Engineer: The target is UPF0102 protein COA74_10475, from a Gammaproteobacteria bacterium.

Target sequence: MKVTSIELGREAETFAAKMLMDNGLHLIEKNVNFRVGELDLIMKDKDSLVFVEVKRRKQNKFGGALESITAVKKKRLTRAALAYLQRKKLMDKVACRFDLVAVTDTNGQLTAQWIKNIF

Starting minibinder sequence: MSRPERSRLKLLLLVIYFDNTDPKERYRKILKLLREYFGEDNEIVRYVKAHKDPGKDEEFKAFFEAFMKFLDRRFEEEEAEEEEE

Predicted starting complex, target first:
Amino acid sequence: MKVTSIELGREAETFAAKMLMDNGLHLIEKNVNFRVGELDLIMKDKDSLVFVEVKRRKQNKFGGALESITAVKKKRLTRAALAYLQRKKLMDKVACRFDLVAVTDTNGQLTAQWIKNIF
Amino acid sequence: MSRPERSRLKLLLLVIYFDNTDPKERYRKILKLLREYFGEDNEIVRYVKAHKDPGKDEEFKAFFEAFMKFLDRRFEEEEAEEEEE
Repeated sequence: MKVTSIELGREAETFAAKMLMDNGLHLIEKNVNFRVGELDLIMKDKDSLVFVEVKRRKQNKFGGALESITAVKKKRLTRAALAYLQRKKLMDKVACRFDLVAVTDTNGQLTAQWIKNIF
Repeated sequence: MSRPERSRLKLLLLVIYFDNTDPKERYRKILKLLREYFGEDNEIVRYVKAHKDPGKDEEFKAFFEAFMKFLDRRFEEEEAEEEEE
């Protein structure tokens, strides 16, 4: 039975969302797409919107998760977040930040590393 | 400055940084935006003015990263002061 890259990505996002909810955040939306970029998870942490990038990786590699976010990806995240806030008419109405969740798959077991405020 | 306004400022700074490839243009636009938010006589504006246009993309990247961390620290200090009343 083949597992596609799309299915692996959804699994990692679901795992990340659950971990974040267990830590008190609320899920607002998943997989929001704009022409300029996309947002994996949008969470609420008290009064803040949190744009969460989910990155699936094999085996936990120290120091690699944050460094693996390319400049191109940061640009797309920034543009997508701006587009989202404009669409929802939330500019100047809500605090926001960008977080990363690195999901590591070790023999079918998922673990997550949550890095807050990556910009 | 309110937390939403701080977030908007940071987002606009990121847009300027990522949308412009010329370091001189990035520097000019960043400084203009900060003057609009804080006025000329402000430590945040002075911070940027003290770091002249570096001219090389790698040097500008290091400057911008340092500046964003400085800005975060200033906002954290403002938040702490507001909680002490």

Analyst: Every structure and effect on binding here is computed, not measured.

Engineer: The first trial changes the binder's arginine 8 to asparagine and glutamate 83 to alanine. What happens?

Analyst: The pair is predicted to boost binding and becomes the working design. On the binder's first helix, Asn8 replaces a salt bridge to the target's Asp92 with a hydrogen bond and still rests against Met91. Binder Glu5 now reaches Asp92, while Leu12 and Val15 meet the target's Leu82, so the shorter side chain may let the helix settle closer. Position 83 makes no lasting contact, though its contribution can't be separated.

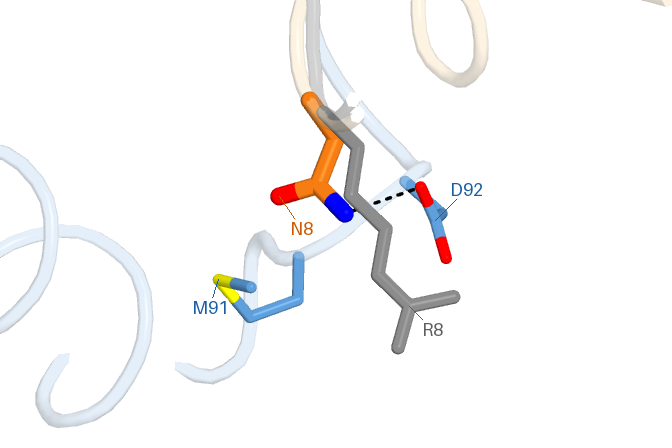
Arginine 8 to asparagine beside target Met91 and Asp92, with the old side chain gray, the new one orange and target residues blue. Here and below, any dashes link polar atoms that lie close in one sampled model; some don't hold up in repeat predictions, and the text doesn't count them.

Engineer: What about phenylalanine 18 to alanine and aspartate 19 to serine?

Analyst: That is a large predicted loss. Phe18 lies across the target's Lys74, Lys75, Thr78 and Phe119, whereas alanine reaches only Lys75. Ser19, just past the helix, gives up the salt bridge to target Arg79. Losing either the broad ring or the charge pair could be responsible.

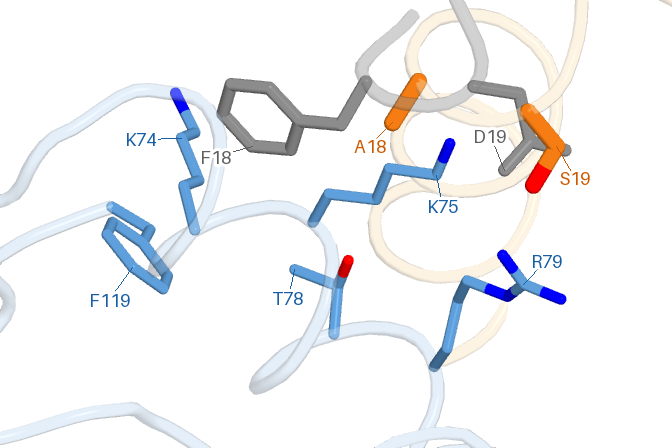
Phenylalanine 18 to alanine and aspartate 19 to serine, with target Lys74, Lys75, Thr78, Arg79 and Phe119.

Engineer: And proline 4 to glutamate with asparagine 8 to aspartate?

Analyst: They are predicted to weaken binding sharply, with no reliable placement of the binder. Both original residues touch the target's Asp92, so two new negative charges there plausibly bring repulsion.

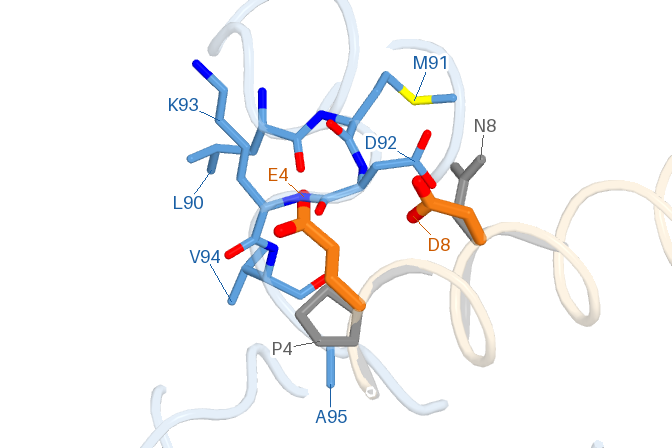
Proline 4 to glutamate and asparagine 8 to aspartate, overlaid on the earlier pose beside target Leu90 through Ala95.

Engineer: How do leucine 11 to methionine and leucine 14 to phenylalanine fare?

Analyst: They are predicted to be very harmful. Leu11 nestles among the target's Thr78, Ala81, Leu82 and Phe98; methionine trades Ala81 for Cys96. Phe14 only grazes target Phe119, which Leu14 leans on, and binder Val15 and Phe18 lose target Thr78. Both replacements are hydrophobic, so shape seems to matter here.

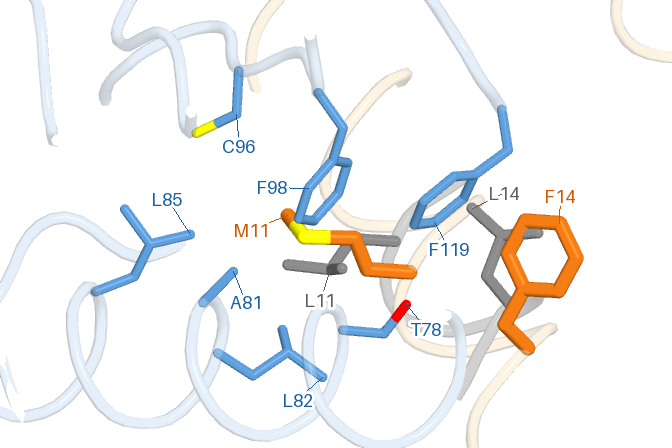
Leucine 11 to methionine and leucine 14 to phenylalanine, near target Thr78, Ala81, Leu82, Phe98 and Phe119.

Engineer: Suppose we change asparagine 8 to leucine, phenylalanine 18 to glutamate and aspartate 19 to asparagine.

Analyst: The set is predicted to diminish binding greatly, and the binder's position becomes uncertain. Leucine cannot make Asn8's side-chain hydrogen bond, glutamate lacks the ring, and Asn19 has no charge to pair with target Arg79. Any of these could contribute.

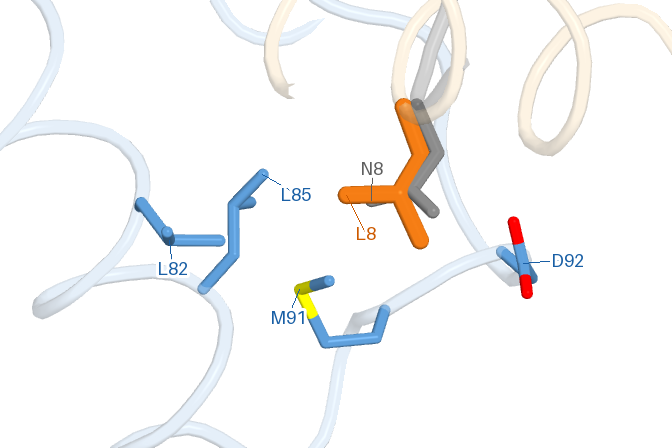
Asparagine 8 to leucine, superposed on the earlier pose near target Leu82, Leu85, Met91 and Asp92.

Engineer: What comes of proline 4 to alanine and glutamate 5 to glutamine?

Analyst: A predicted gain, and both join the working design. Ala4 keeps proline's contacts with the target loop at Asp92, Lys93 and Val94. Gln5 still touches Asp92, but without a like charge. Binder Asn8 shifts its hydrogen bonding from the Asp92 side chain to the backbone of Asp92 and Val94. Less repulsion or a better seated helix could explain the result.

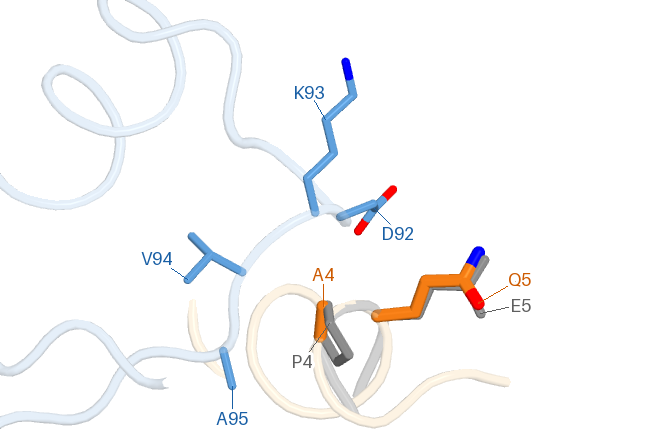
Proline 4 to alanine and glutamate 5 to glutamine, against target Asp92, Lys93, Val94 and Ala95.

Engineer: Next are glutamine 5 to lysine, leucine 11 to asparagine and tyrosine 37 to tryptophan.

Analyst: These are predicted to be severely harmful, and no trustworthy complex emerges. Putting polar Asn11 into a largely hydrophobic pocket is a likely cause. However, Gln5 and, marginally, Tyr37 on the second helix both touch target Asp92, so their replacements may also matter.

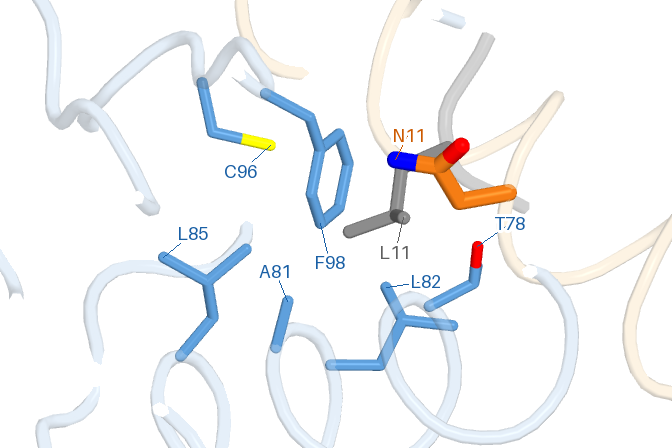
Leucine 11 to asparagine among target Thr78, Ala81, Leu82, Leu85, Cys96 and Phe98.

Engineer: What about asparagine 8 to glycine with phenylalanine 18 to asparagine?

Analyst: This is predicted to weaken binding. Gly8 loses the hydrogen bonds to the target's backbone and hardly reaches the loop; glycine also tends to loosen helices. Asn18 keeps target Lys74 and Lys75 but lets go of Thr78.

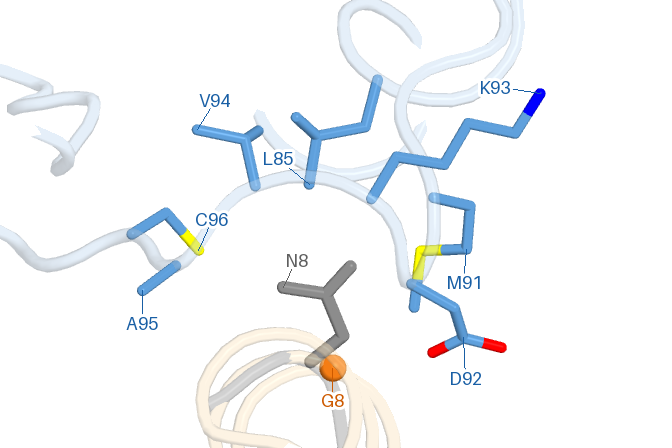
Asparagine 8 to glycine, near target Leu85 and Met91 through Cys96.

Engineer: And alanine 4 to proline, leucine 11 to tyrosine and leucine 12 to methionine?

Analyst: The predicted loss is large, with no dependable binding arrangement. Proline is accommodated at position 4 in earlier designs, so suspicion falls more on the others. Tyrosine may crowd the Leu11 pocket, and methionine may disturb Leu12's fit against target Leu82 and Met91.

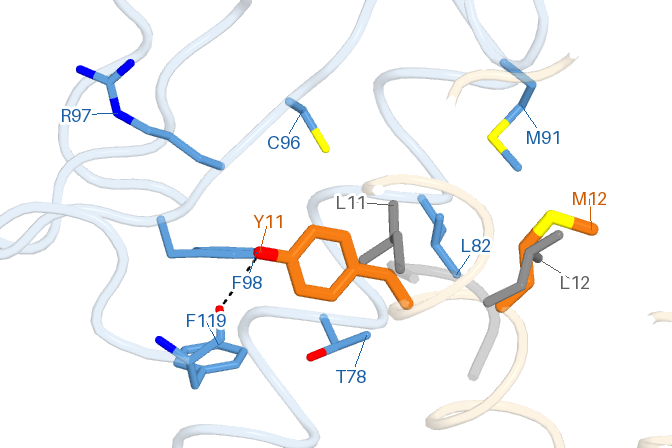
Leucine 11 to tyrosine and leucine 12 to methionine, near target Thr78, Leu82, Met91 and Phe98.

Engineer: How about arginine 3 to isoleucine, serine 7 to leucine and phenylalanine 18 to valine?

Analyst: Together they are predicted to diminish binding steeply, leaving the docking in doubt. In the working design, Arg3 hydrogen-bonds to target Ser48 and Ser7 to the backbone of Cys96. Hydrocarbon side chains can supply neither bond, and valine offers much less surface than Phe18.

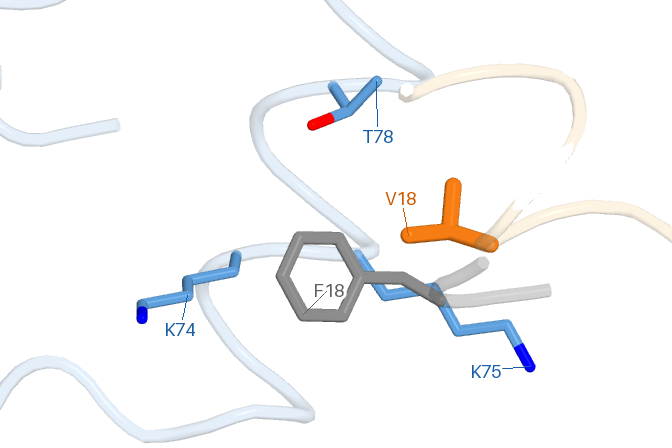
Phenylalanine 18 to valine beside target Lys74, Lys75 and Thr78.

Engineer: Take alanine 4 to isoleucine, leucine 14 to arginine and phenylalanine 18 to leucine.

Analyst: That combination is predicted to weaken binding considerably. Ile4 touches the same loop residues, but binder Gln5 loses target Asp92, and Asn8 loses Met91 and its bond to the Asp92 backbone, bonding to the side chain instead. Leu18 no longer reaches target Lys74. Arg14 adds a hydrogen bond to the target's Phe119 backbone, apparently too little to compensate.

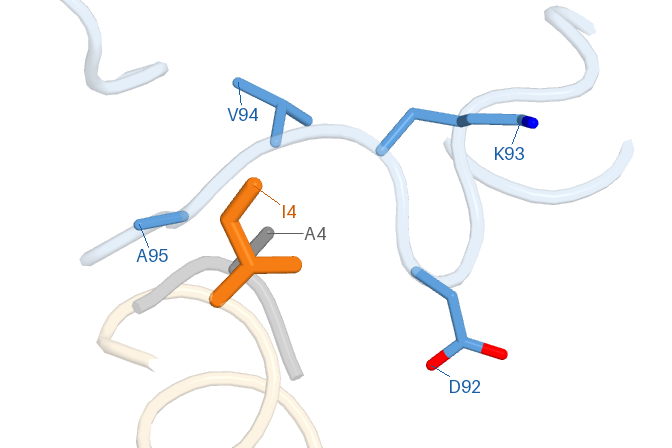
Alanine 4 to isoleucine against target Asp92, Lys93, Val94 and Ala95.

Engineer: What happens with leucine 11 to methionine and phenylalanine 18 to arginine?

Analyst: Another large predicted loss. Met11 again exchanges target Ala81 for Cys96. Arg18 touches only Lys75 and brings positive charge to a lysine-rich patch, which probably suits it poorly. Binder Asn8 also loses both backbone bonds, and Leu14 comes away from target Phe119.

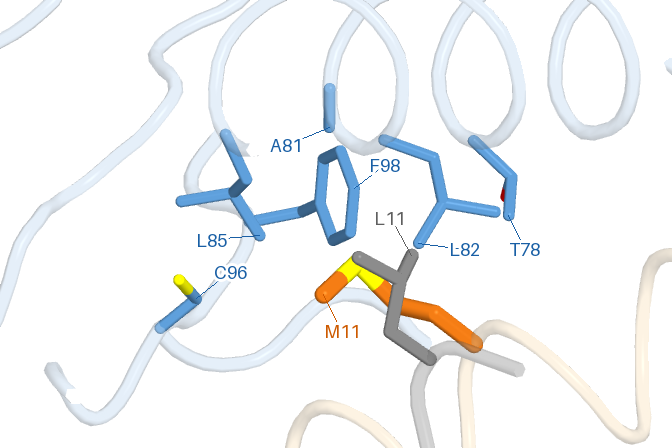
Leucine 11 to methionine among target Thr78, Ala81, Leu82, Leu85, Cys96 and Phe98.

Engineer: And phenylalanine 18 to tyrosine, aspartate 72 to asparagine and glutamate 85 to glutamine?

Analyst: These are predicted to strengthen binding, and all three enter the working design. Tyr18 keeps an aromatic ring against the target's Lys74 and Lys75, whose long carbon chains offer a packing surface, and touches Phe119 instead of Thr78. The other two remove negative charges away from the interface. Tyrosine is the likeliest contributor, but it isn't tested alone.

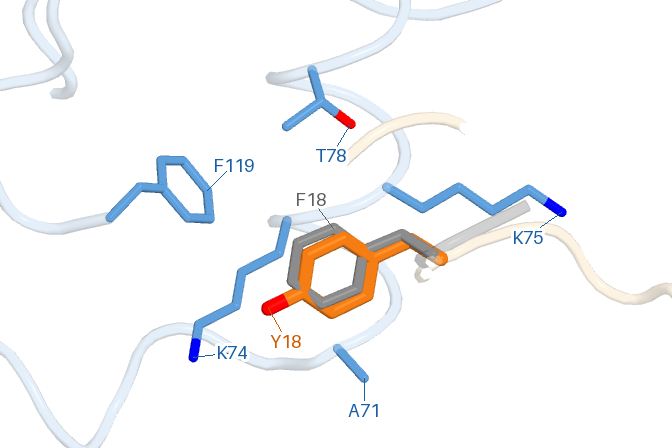
Phenylalanine 18 to tyrosine, with target Ala71, Lys74, Lys75, Thr78 and Phe119.

Engineer: What of arginine 3 to lysine, isoleucine 30 to leucine and phenylalanine 63 to glutamate?

Analyst: They are predicted to be harmful. Arg3 now only brushes target Ser48 and Ala95, and lysine rests on Ala95, which explains little. Positions 30 and 63 have no stable target contact, though glutamate in place of phenylalanine might unsettle the binder's own fold.

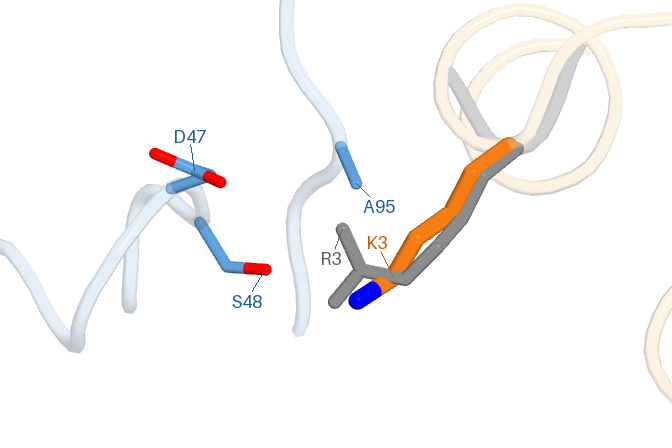
Arginine 3 to lysine near target Asp47, Ser48 and Ala95.

Engineer: And arginine 3 to lysine with methionine 68 to leucine and glutamate 79 to aspartate?

Analyst: This too is predicted to diminish binding. Lys3 scarcely meets target Ala95, and a hydrogen bond that the working design makes from Tyr37 to target Asp92 disappears. The other changes lie off the interface, in the fourth helix. Lysine features in both losses, but never by itself.

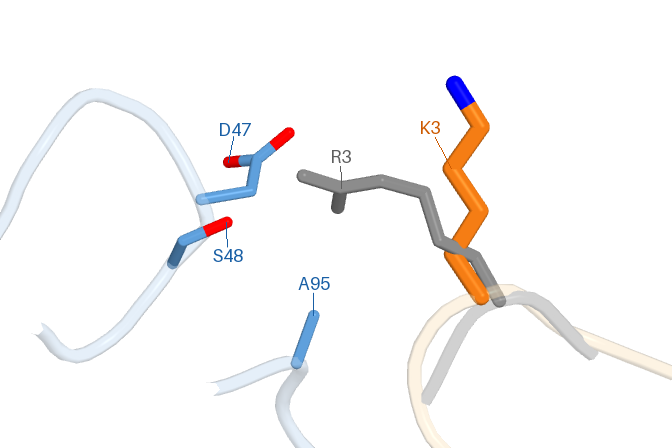
Arginine 3 to lysine, with target Asp47, Ser48 and Ala95.

Engineer: How do serine 7 to histidine and asparagine 8 to leucine do?

Analyst: They give a predicted loss. His7 retains the bond to the target's Cys96 backbone and adds packing there. Leu8 still touches target Met91 and Asp92 but forfeits the backbone hydrogen bonds, and binder Gln5, Leu12 and Tyr37 each lose a contact with that loop. Hydrophobic contact seems a poor substitute for Asn8's amide.

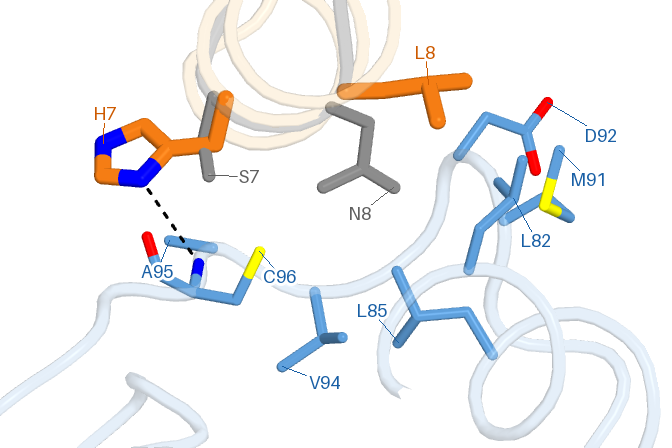
Serine 7 to histidine and asparagine 8 to leucine, near target Met91, Asp92, Val94, Ala95 and Cys96.

Engineer: What about serine 2 to asparagine and lysine 24 to glutamate?

Analyst: They are predicted to be harmless but bring no gain, so the working design stays. Either residue at position 2 just skims target Asp92, and position 24, on the second helix, is outside the interface.

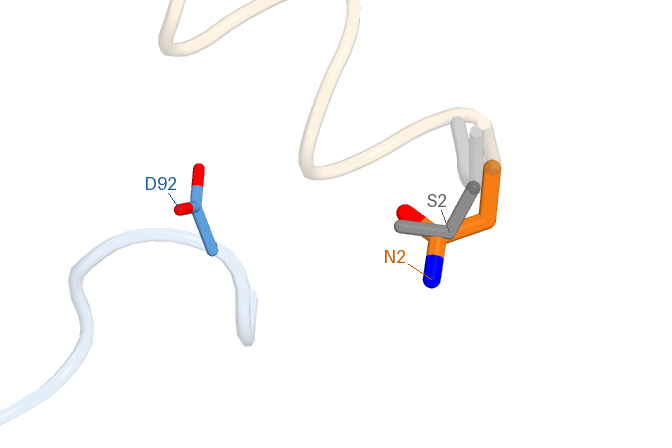
Serine 2 to asparagine near target Asp92.

Engineer: And lysine 32 to alanine with aspartate 53 to glycine?

Analyst: Predicted binding is essentially unchanged, and neither is kept. These second-helix and loop positions make no sustained contact with the target before or after.

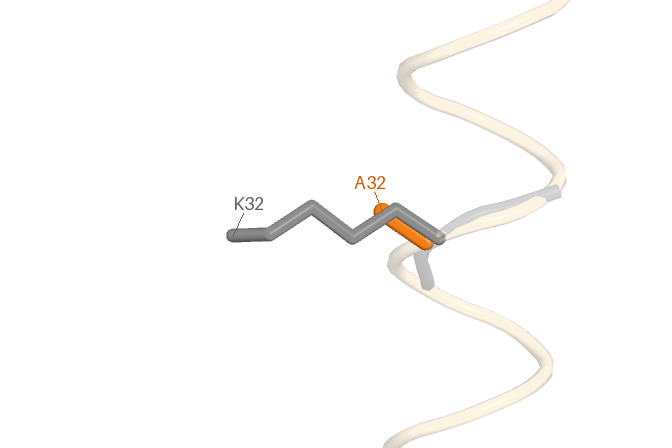
Lysine 32 to alanine, with no target residue close enough to draw.

Engineer: What do serine 2 to threonine, arginine 3 to glutamate and aspartate 19 to alanine do?

Analyst: They are predicted to weaken binding. Ala19 gives up the salt bridge to target Arg79, a plausible cost, and binder Tyr37 loses its bond to target Asp92. Thr2 remains peripheral, while Glu3 lies against Ala95, bringing negative charge near the target's Asp47.

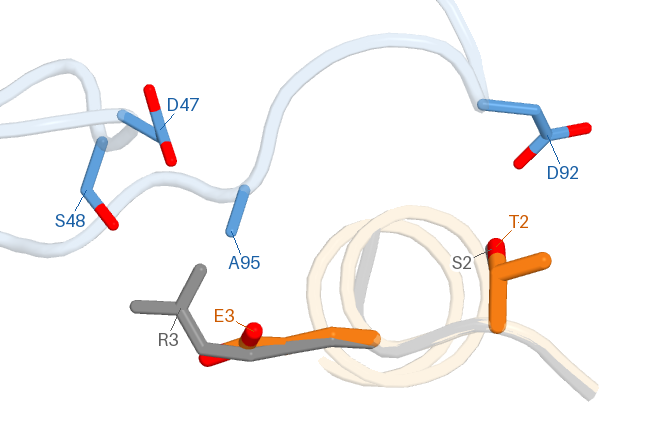
Serine 2 to threonine and arginine 3 to glutamate, near target Asp47, Ser48, Asp92 and Ala95.

Engineer: Which design is best overall?

Analyst: The one carrying Ala4, Gln5, Asn8, Tyr18, Asn72, Ala83 and Gln85. It is predicted to bind far better than the start, with a confidently modelled interface.

Final sequence: MSRAQRSNLKLLLLVIYYDNTDPKERYRKILKLLREYFGEDNEIVRYVKAHKDPGKDEEFKAFFEAFMKFLNRRFEEEEAEEAEQ

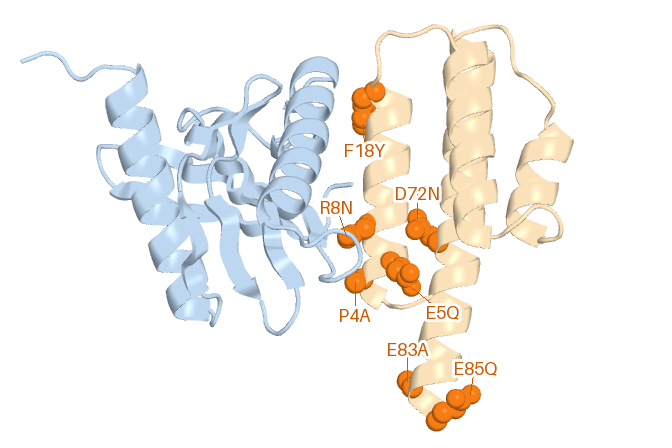
The final complex, with the target pale blue, the binder pale orange and side chains that differ from the start as orange spheres.

Engineer: So what does this target want from a binder?

Analyst: The predictions favor one helix spanning its hydrophobic patch and neighboring loop, although the changes come in groups, so individual preferences are inferences. In the middle, they favor binder Leu11 against target Thr78, Ala81, Leu82 and Phe98, flanked by Leu12, Leu14 and Val15. At one end, they favor an aromatic residue at 18 against target Lys74 and Lys75, with Asp19 pairing with Arg79. At the other, they favor small Ala4, neutral Gln5, and hydrogen bonds from Ser7 and Asn8 to the target's backbone, with Tyr37 reaching target Asp92 and Arg3 retained.

They argue against added negative charge beside target Asp92, polar or differently shaped side chains at binder position 11, and losing the ring at 18, the amide at 8 or the charge at 19.